# Nanobody variants against a Weissella reductase

The surface of the Weissella reductase covered by this nanobody consisted of two helical stretches near the N terminus, the loop between them and neighbouring loops from later in the chain. It offered a mixture of nonpolar, polar and charged side chains. All structures and effects on binding described here were computed, and none was measured in an experiment.

Target sequence: MLIIVRKDQSKIVMGLLSYSPNLPDILAVQREYDWYQSDDNRDILLWRDENTHHFTVLLGVARVYNSLVIRRIVFSPEVQPKQKLKLGRKIYQALQSQYPDQVIMGSIATQKFVTKWRDMQ

Starting nanobody: QLQLVETGGGLVKPGGSLRLSCVVSGFESSFFHMAWVRQAPGKELEWVSSINVYFGITYYEDSVKGRFTISTDNAKNTLYLQMSSLKPEDTAVYYCARSVFGGGKFDYWGQGTQVTVSS

Co-folded model of the target and the binder:
């Protein structure tokens, strides 16, 4: 289930961000969090597992014109590598439902994953 | 230099409990993850549990949820794995490991401690 982050979830969000490439310390994690919070066109989304109710995936997204750009994808350690693609497909379908007027795309860093999520439908 | 030393392994009957300890020396910062990773005979390394040391957030592999608890005692620079309801499938060498934020791979490993669960 795809959830837009609330203020009381900042610890969970920053915990997941710490697993992201290129965020080597708490200052980098805090700056990334603040970057999403500083603009109404940017959101952090969490995927909550239907069975465990744990937050297993973080997406950093930005709305740019007609596009929803997935700029950051972070899986928690609880997601096994073999499950990532099937989970990504579910997330992609949920994004289409929540953002029906937006073209879902990736950044340079994420587009190959987003393409795989889209093409596996 | 960061060193990780595991203790607390041994032989235990199914349904039993053990507490593994990992003493961390040469600690440089609080911006890292600690993990327990195990290797059963003839099998690949399997991630068991992780803790984000700075935020205190824990993660568990599905087969150990509810049976194992990862924790830290920062005053003693020690990582713990409390294991209960042990099964023969839990038999493995258990390693503690560290990863920095954003690293994605474990850069420091202990030597491992053997856990054997046999009926």
């Amino acid at each position: 289930m795809l959830i837009i982050v609330r203020k009381d979830q900042s610890k969970i969000v920053m915990g997941l961000l710490s697993y992201s490439p290129n965020l080597p310390d708490i200052l980098a994690v805090q700056r990334e969090y603040d970057w999403y919070q500083s603009d109404d066109n940017r959101d952090i989304l969490l995927w909550r597992d239907e069975n465990t109710h744990h937050f297993t995936v973080l997406l950093g997204v930005a709305r740019v014109y007609n596009s929803l750009v997935i700029r950051r994808i972070v899986f928690s350690p609880e997601v096994q590598p073999k499950q990532k693609l099937k989970l990504g497909r579910k997330i992609y379908q949920a994004l289409q439902s929540q953002y029906p007027d937006q073209v879902i795309m990736g950044s340079i860093a994420t587009q190959k994953f987003v393409t795989k999520w889209r093409d596996m439908q | 230099q960061l060193q990780l030393v595991e203790t607390g392994g041994g032989l235990v009957k199914p349904g039993g409990s053990l507490r593994l300890s990992c003493v961390v020396s040469g600690f440089e910062s609080s911006f890292f993850h600690m993990a327990w990773v195990r290797q059963a005979p003839g099998k690949e390394l399997e991630w068991v549990s992780s803790i984000n040391v700075y935020f205190g957030i824990t993660y568990y592999e599905d087969s150990v949820k509810g049976r194992f608890t990862i924790s830290t005692d920062n005053a003693k620079n020690t990582l713990y794995l409390q294991m209960s309801s042990l099964k023969p499938e839990d038999t493995a060498v258990y390693y503690c490991a560290r990863s920095v934020f954003g690293g994605g791979k474990f850069d420091y490993w202990g030597q491992g401690t053997q856990v054997t669960v046999s009926s």

Residues were numbered sequentially along each chain, without an antibody numbering scheme. Each mutant was made from the working design, the best up to that point, and compared with it.

## CDR2 and the helical face

The first mutation, G56E, replaced a CDR2 glycine that had no stable contact with the target. The mutant came out ahead in the prediction and became the working design. The glutamate also lacked a lasting partner in this model, so the contacts did not explain the gain.

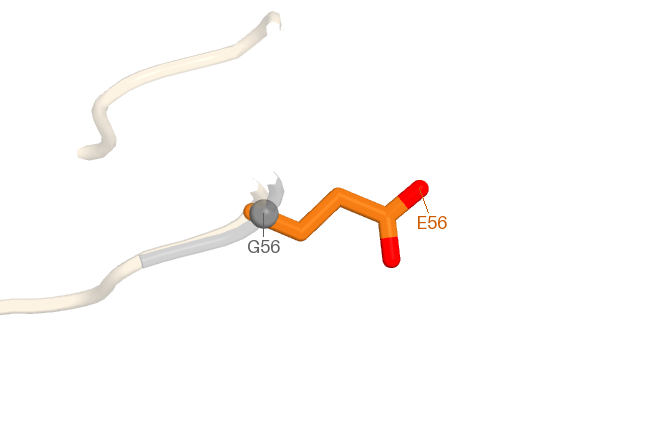
G56E is shown with the old residue in gray and the new one in orange; target residues, blue in the close-ups, were too distant to be drawn here. In every panel, a dashed line is a polar contact in that particular model; the text goes by what most predictions agree on, which may be fewer bonds.

F55V shortened a side chain that lay against target M14, G15 and I26, at a position with a backbone hydrogen bond to target K11. In the prediction it came out behind, and F55 was kept. Valine preserved the hydrogen bond and touched K11 and G15, but lost M14 and I26. It was probably too short to cover the nonpolar patch spanning the two helices.

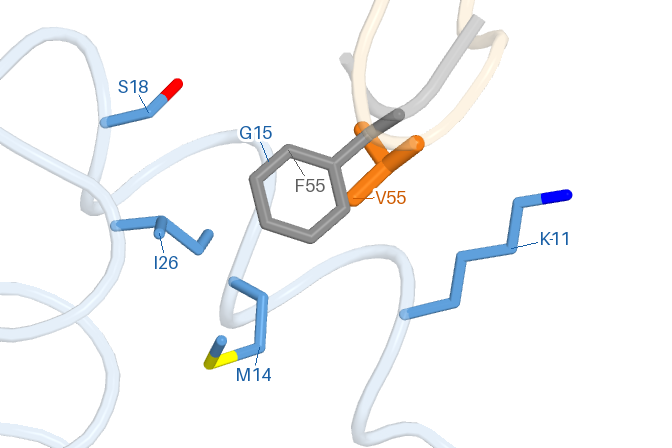
F55V is shown with target K11, M14, G15, S18 and I26.

I51L altered a residue that only grazed target Y19. The two designs came out about level, and the mutation was not carried forward. Leucine made no persistent contact, and the salt bridge between binder K65 and target E78 disappeared at no evident cost.

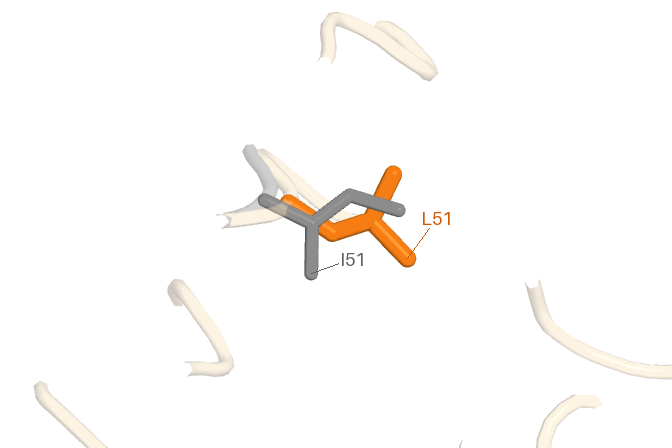
I51L is shown with no target residue near enough to be drawn.

N52Y put an aromatic ring in place of an asparagine that hydrogen-bonded to target S18 and to the backbone of target G15. This mutant fell far behind in the prediction and was set aside. It could not be placed reliably on the target, plausibly because tyrosine needed more room than was available so close to the helix.

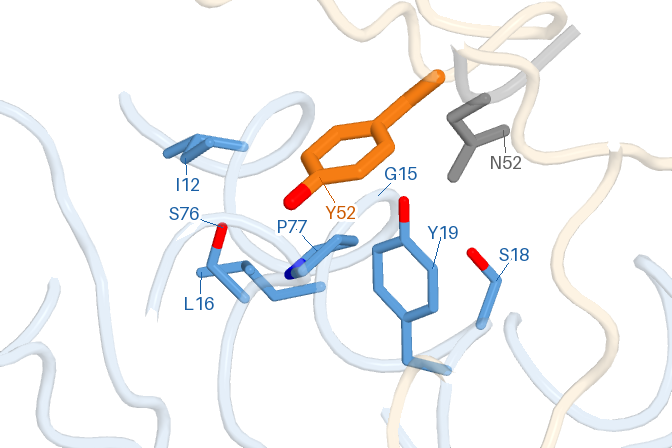
N52Y is shown with target residues including G15, L16, S18 and Y19.

In Y54H, histidine replaced a tyrosine resting on target I26. The prediction put the mutant behind, so tyrosine stayed. Histidine still met I26, and binder Y60 gained a backbone hydrogen bond to target E78. The smaller, more polar ring may have made a poorer cover for the isoleucine.

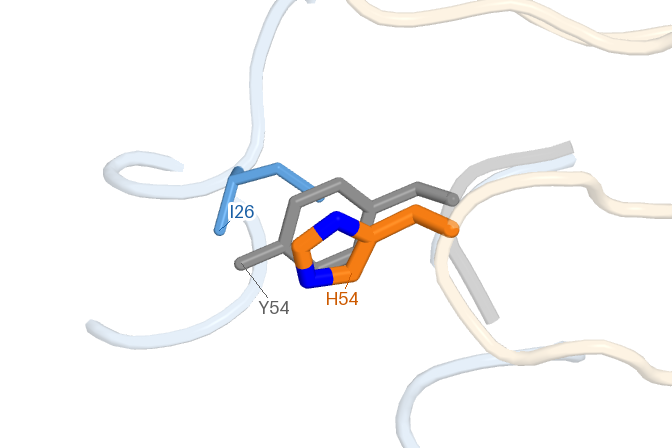
Y54H is shown beside target I26.

N52W exchanged the asparagine bonded to target G15 and S18 for tryptophan. It came out far behind in the prediction and was dropped. As with tyrosine, no dependable binding arrangement emerged, which supported the inference that this position could not house a large ring.

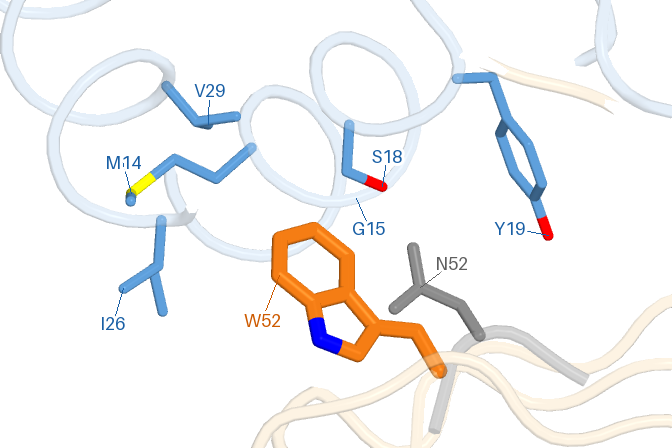
N52W is shown with target M14, G15, S18, Y19, I26 and V29.

I57R introduced arginine where isoleucine had leaned against target K11. The working design remained far ahead of this mutant in the prediction. The modelled complex was too uncertain for contacts to be assigned, although a positive charge beside the lysine, together with the loss of compact nonpolar packing, was a possible cause.

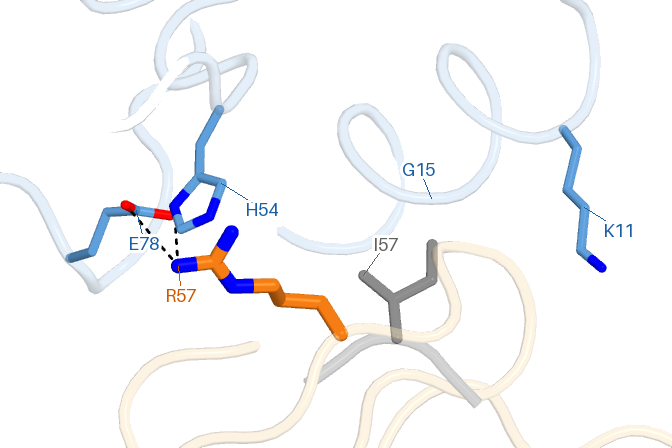
I57R is shown with target K11, G15, H54 and E78.

S50T added a methyl group to a serine in contact with target P77. The mutant came out behind in the prediction and was not retained. Threonine kept P77 and also reached target Y19, so lost contact was not the explanation; the branched side chain may have crowded the junction of helix and loop.

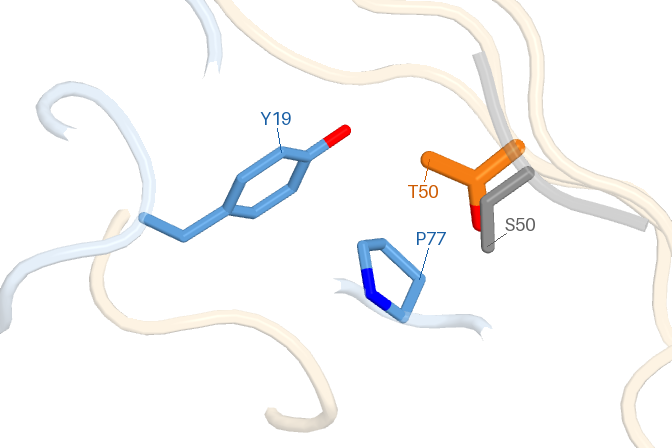
S50T is shown with target Y19 and P77.

N52V substituted valine for the asparagine that hydrogen-bonded to target G15 and S18. It came out far ahead in the prediction and joined G56E in the working design. Valine packed against target G15 and Y19. Elsewhere, binder F55 reached target V29 but lost its backbone hydrogen bond to K11, binder Y60 gained one to target E78, and binder S50 left target P77. Because glycine has no side chain, G15 leaves a shallow hollow on the helix. Taken together, the three substitutions suggested that a small nonpolar group suited this hollow better than either a polar amide or a bulky ring.

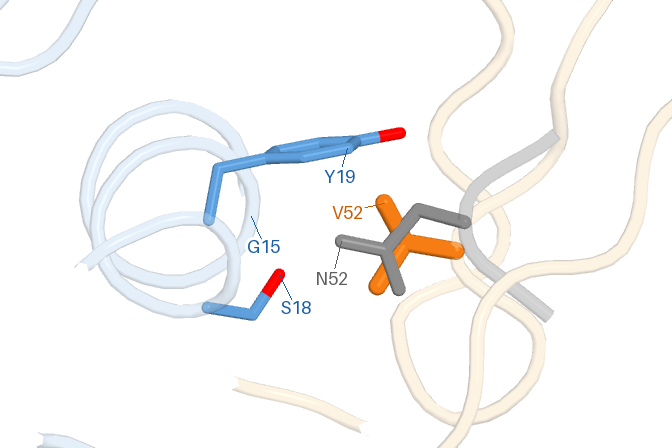
N52V is shown with target G15, S18 and Y19.

I57W enlarged a residue that now touched both K11 and I12 of the target. In the prediction the mutant landed far behind, and isoleucine was kept. Tryptophan held only I12, while binder F55 lost target V29. Along with the arginine result, this suggested that long or bulky side chains here disturbed the seating of CDR2.

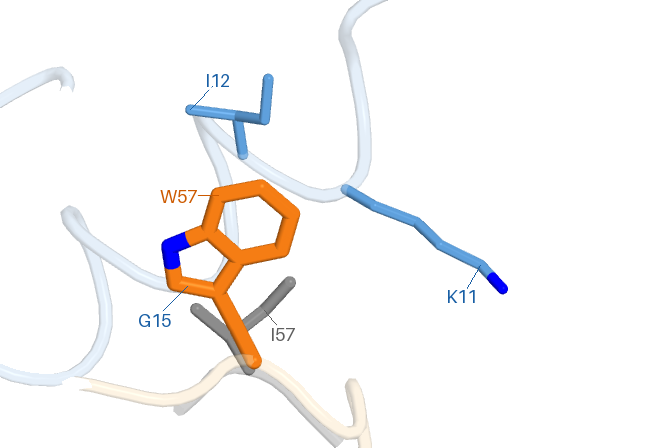
I57W is shown with target K11, I12 and G15.

F55H changed the ring covering target M14, G15, I26 and V29. This mutant came out far behind in the prediction and was discarded. The model found no trustworthy placement for it. Histidine is smaller and more polar than phenylalanine, and the earlier valine was nonpolar but short, so the patch appeared to require both reach and hydrophobicity.

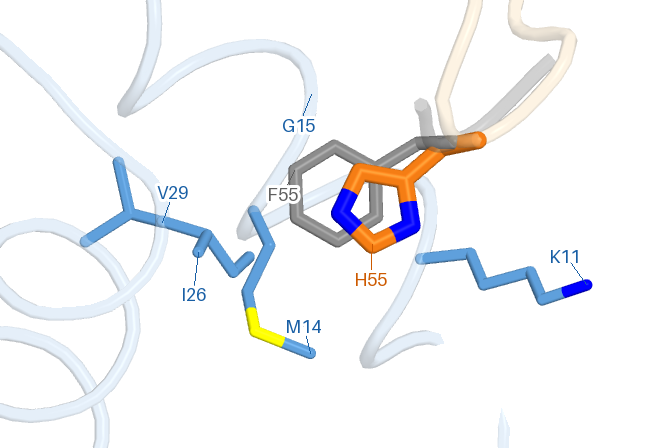
The F55H mutant is laid onto the earlier design's pose, with target K11, M14, G15, I26 and V29.

Y59H replaced a tyrosine that bridged target L16 and Y19 on the helix and S76, P77 and E78 on the adjacent loop. The prediction placed it far behind, leaving the working design unchanged. Histidine formed a hydrogen bond to Y19 and kept P77 and E78, but lost L16 and S76; binder F55 also lost target V29. The new bond apparently could not make up for the broader packing of tyrosine.

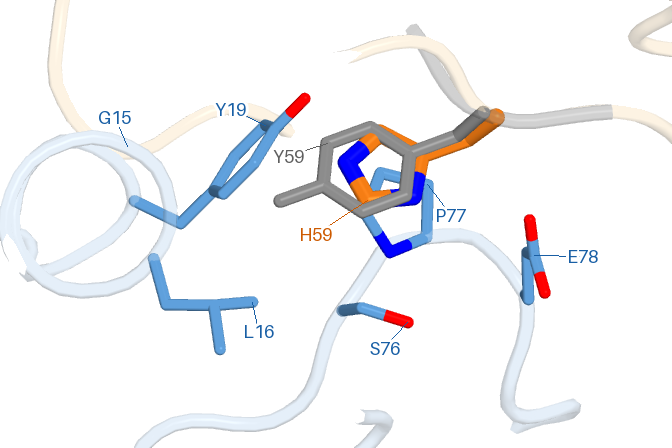
Y59H is shown with target G15, L16, Y19, S76, P77 and E78.

## CDR3 and the loop between the helices

G102Y added a side chain to a glycine whose backbone hydrogen-bonded to the backbone of target S18. The mutant came out behind in the prediction, and glycine remained. Tyrosine lay against target Y19, S20 and P21, but the hydrogen bond was gone. Glycine probably allowed a close approach of the two main chains that was worth more than the added packing.

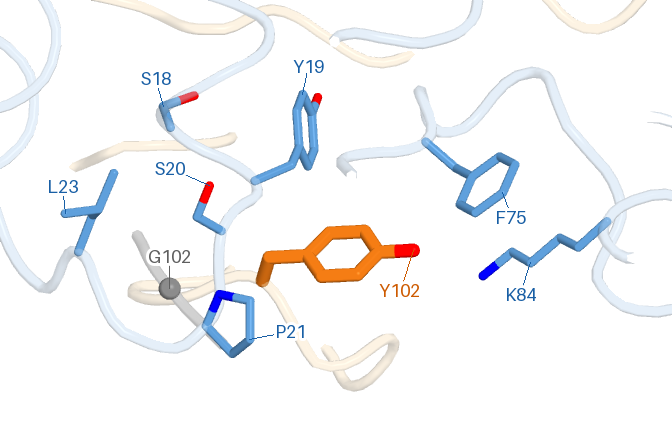
G102Y is shown with target residues including S18, Y19, S20 and P21.

F101E placed a carboxylate where phenylalanine had contacted target S18, P24, D25 and V29. It fell behind in the prediction and was not adopted. Glutamate touched only target P21, although binder H33 gained a hydrogen bond to the S18 backbone and binder S50 regained target P77. Loss of the ring's packing was the likely cause, perhaps with repulsion from target D25.

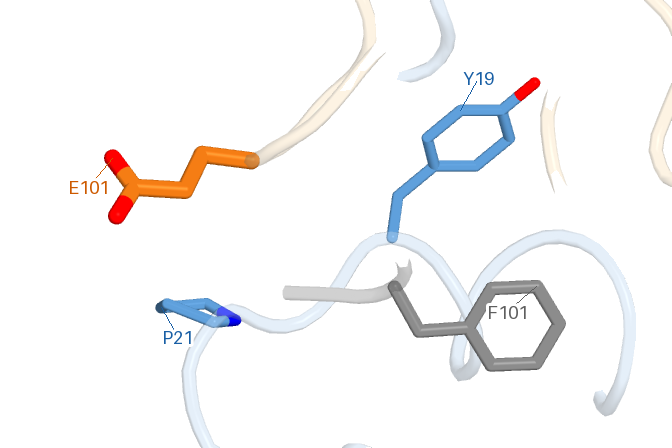
F101E is shown with target Y19 and P21, with the old binder laid onto the new pose.

## CDR1 and CDR2 at the rim

S30I changed a CDR1 serine that had no consistent contact with the target. The mutant came out far ahead in the prediction and became the working design. The isoleucine itself only brushed target I26. However, binder E56 formed a salt bridge with target K11, binder I57 reached target G15, and binder F101 picked up I26 as F55 released it. The benefit may therefore have been indirect, arising from a small shift in how the loops sat.

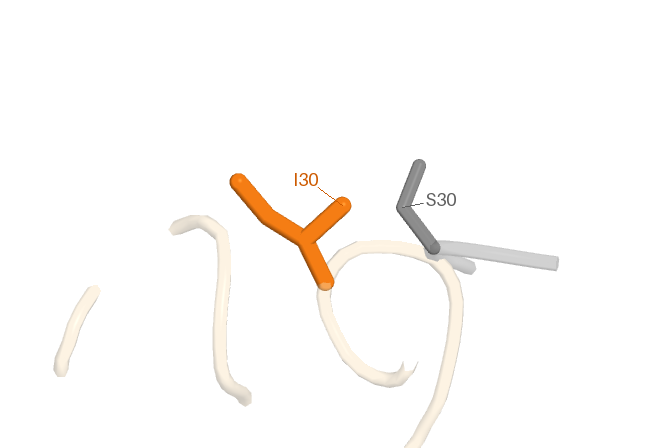
S30I is shown with no target residue close enough to be drawn.

E56Q removed the charge from the glutamate now paired with target K11. The prediction left the two designs roughly even, and E56 was retained. Glutamine had no lasting target contact, while binder K65 gained packing against target E78. The salt bridge thus seemed to contribute little, as is common for ion pairs exposed to water.

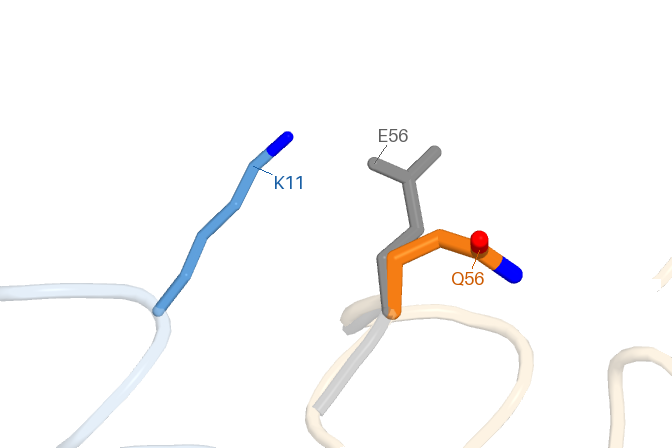
E56Q is shown beside target K11.

## The interface as a whole

The best design overall carried S30I/N52V/G56E. It came out far ahead of the starting nanobody in the prediction, and its interface was modelled with confidence.

Final nanobody: QLQLVETGGGLVKPGGSLRLSCVVSGFESIFFHMAWVRQAPGKELEWVSSIVVYFEITYYEDSVKGRFTISTDNAKNTLYLQMSSLKPEDTAVYYCARSVFGGGKFDYWGQGTQVTVSS

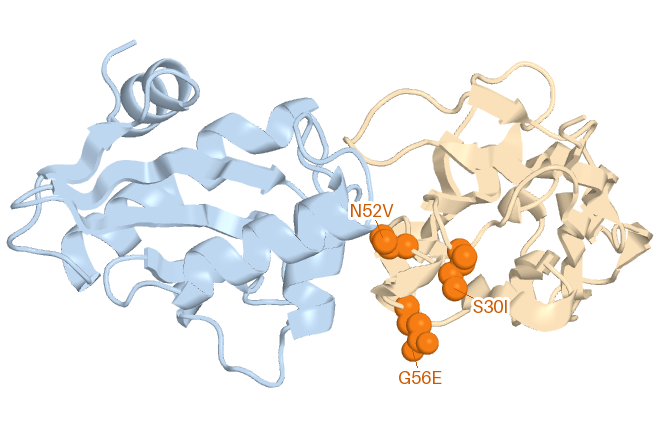
The whole final complex is shown with the target in pale blue, the binder in pale orange and the S30I/N52V/G56E side chains as orange spheres.

The predictions favored a binder that covered the target helices with nonpolar side chains of well-matched size. In CDR2, this meant a small valine at 52 against target G15 and Y19, phenylalanine at 55 over M14, G15 and V29, and isoleucine at 57 beside K11 and I12. Tyrosine was preferred at binder position 54, on target I26, and at 59, where it spanned the helix and the S76–E78 loop. CDR3 did best with an aromatic ring at 101 and a glycine at 102 that kept the backbone hydrogen bond to target S18. At the binder's rim, isoleucine was favored over serine at 30, and glutamate and glutamine served about equally at 56.

The changes to avoid in the binder, according to the same predictions, were large rings at 52, arginine or tryptophan at 57, added bulk at 50 or 102, and smaller or more polar replacements for the aromatic residues at 54, 55, 59 and 101. An extra contact or hydrogen bond was not enough to improve predicted binding when the side chain fitted its site poorly.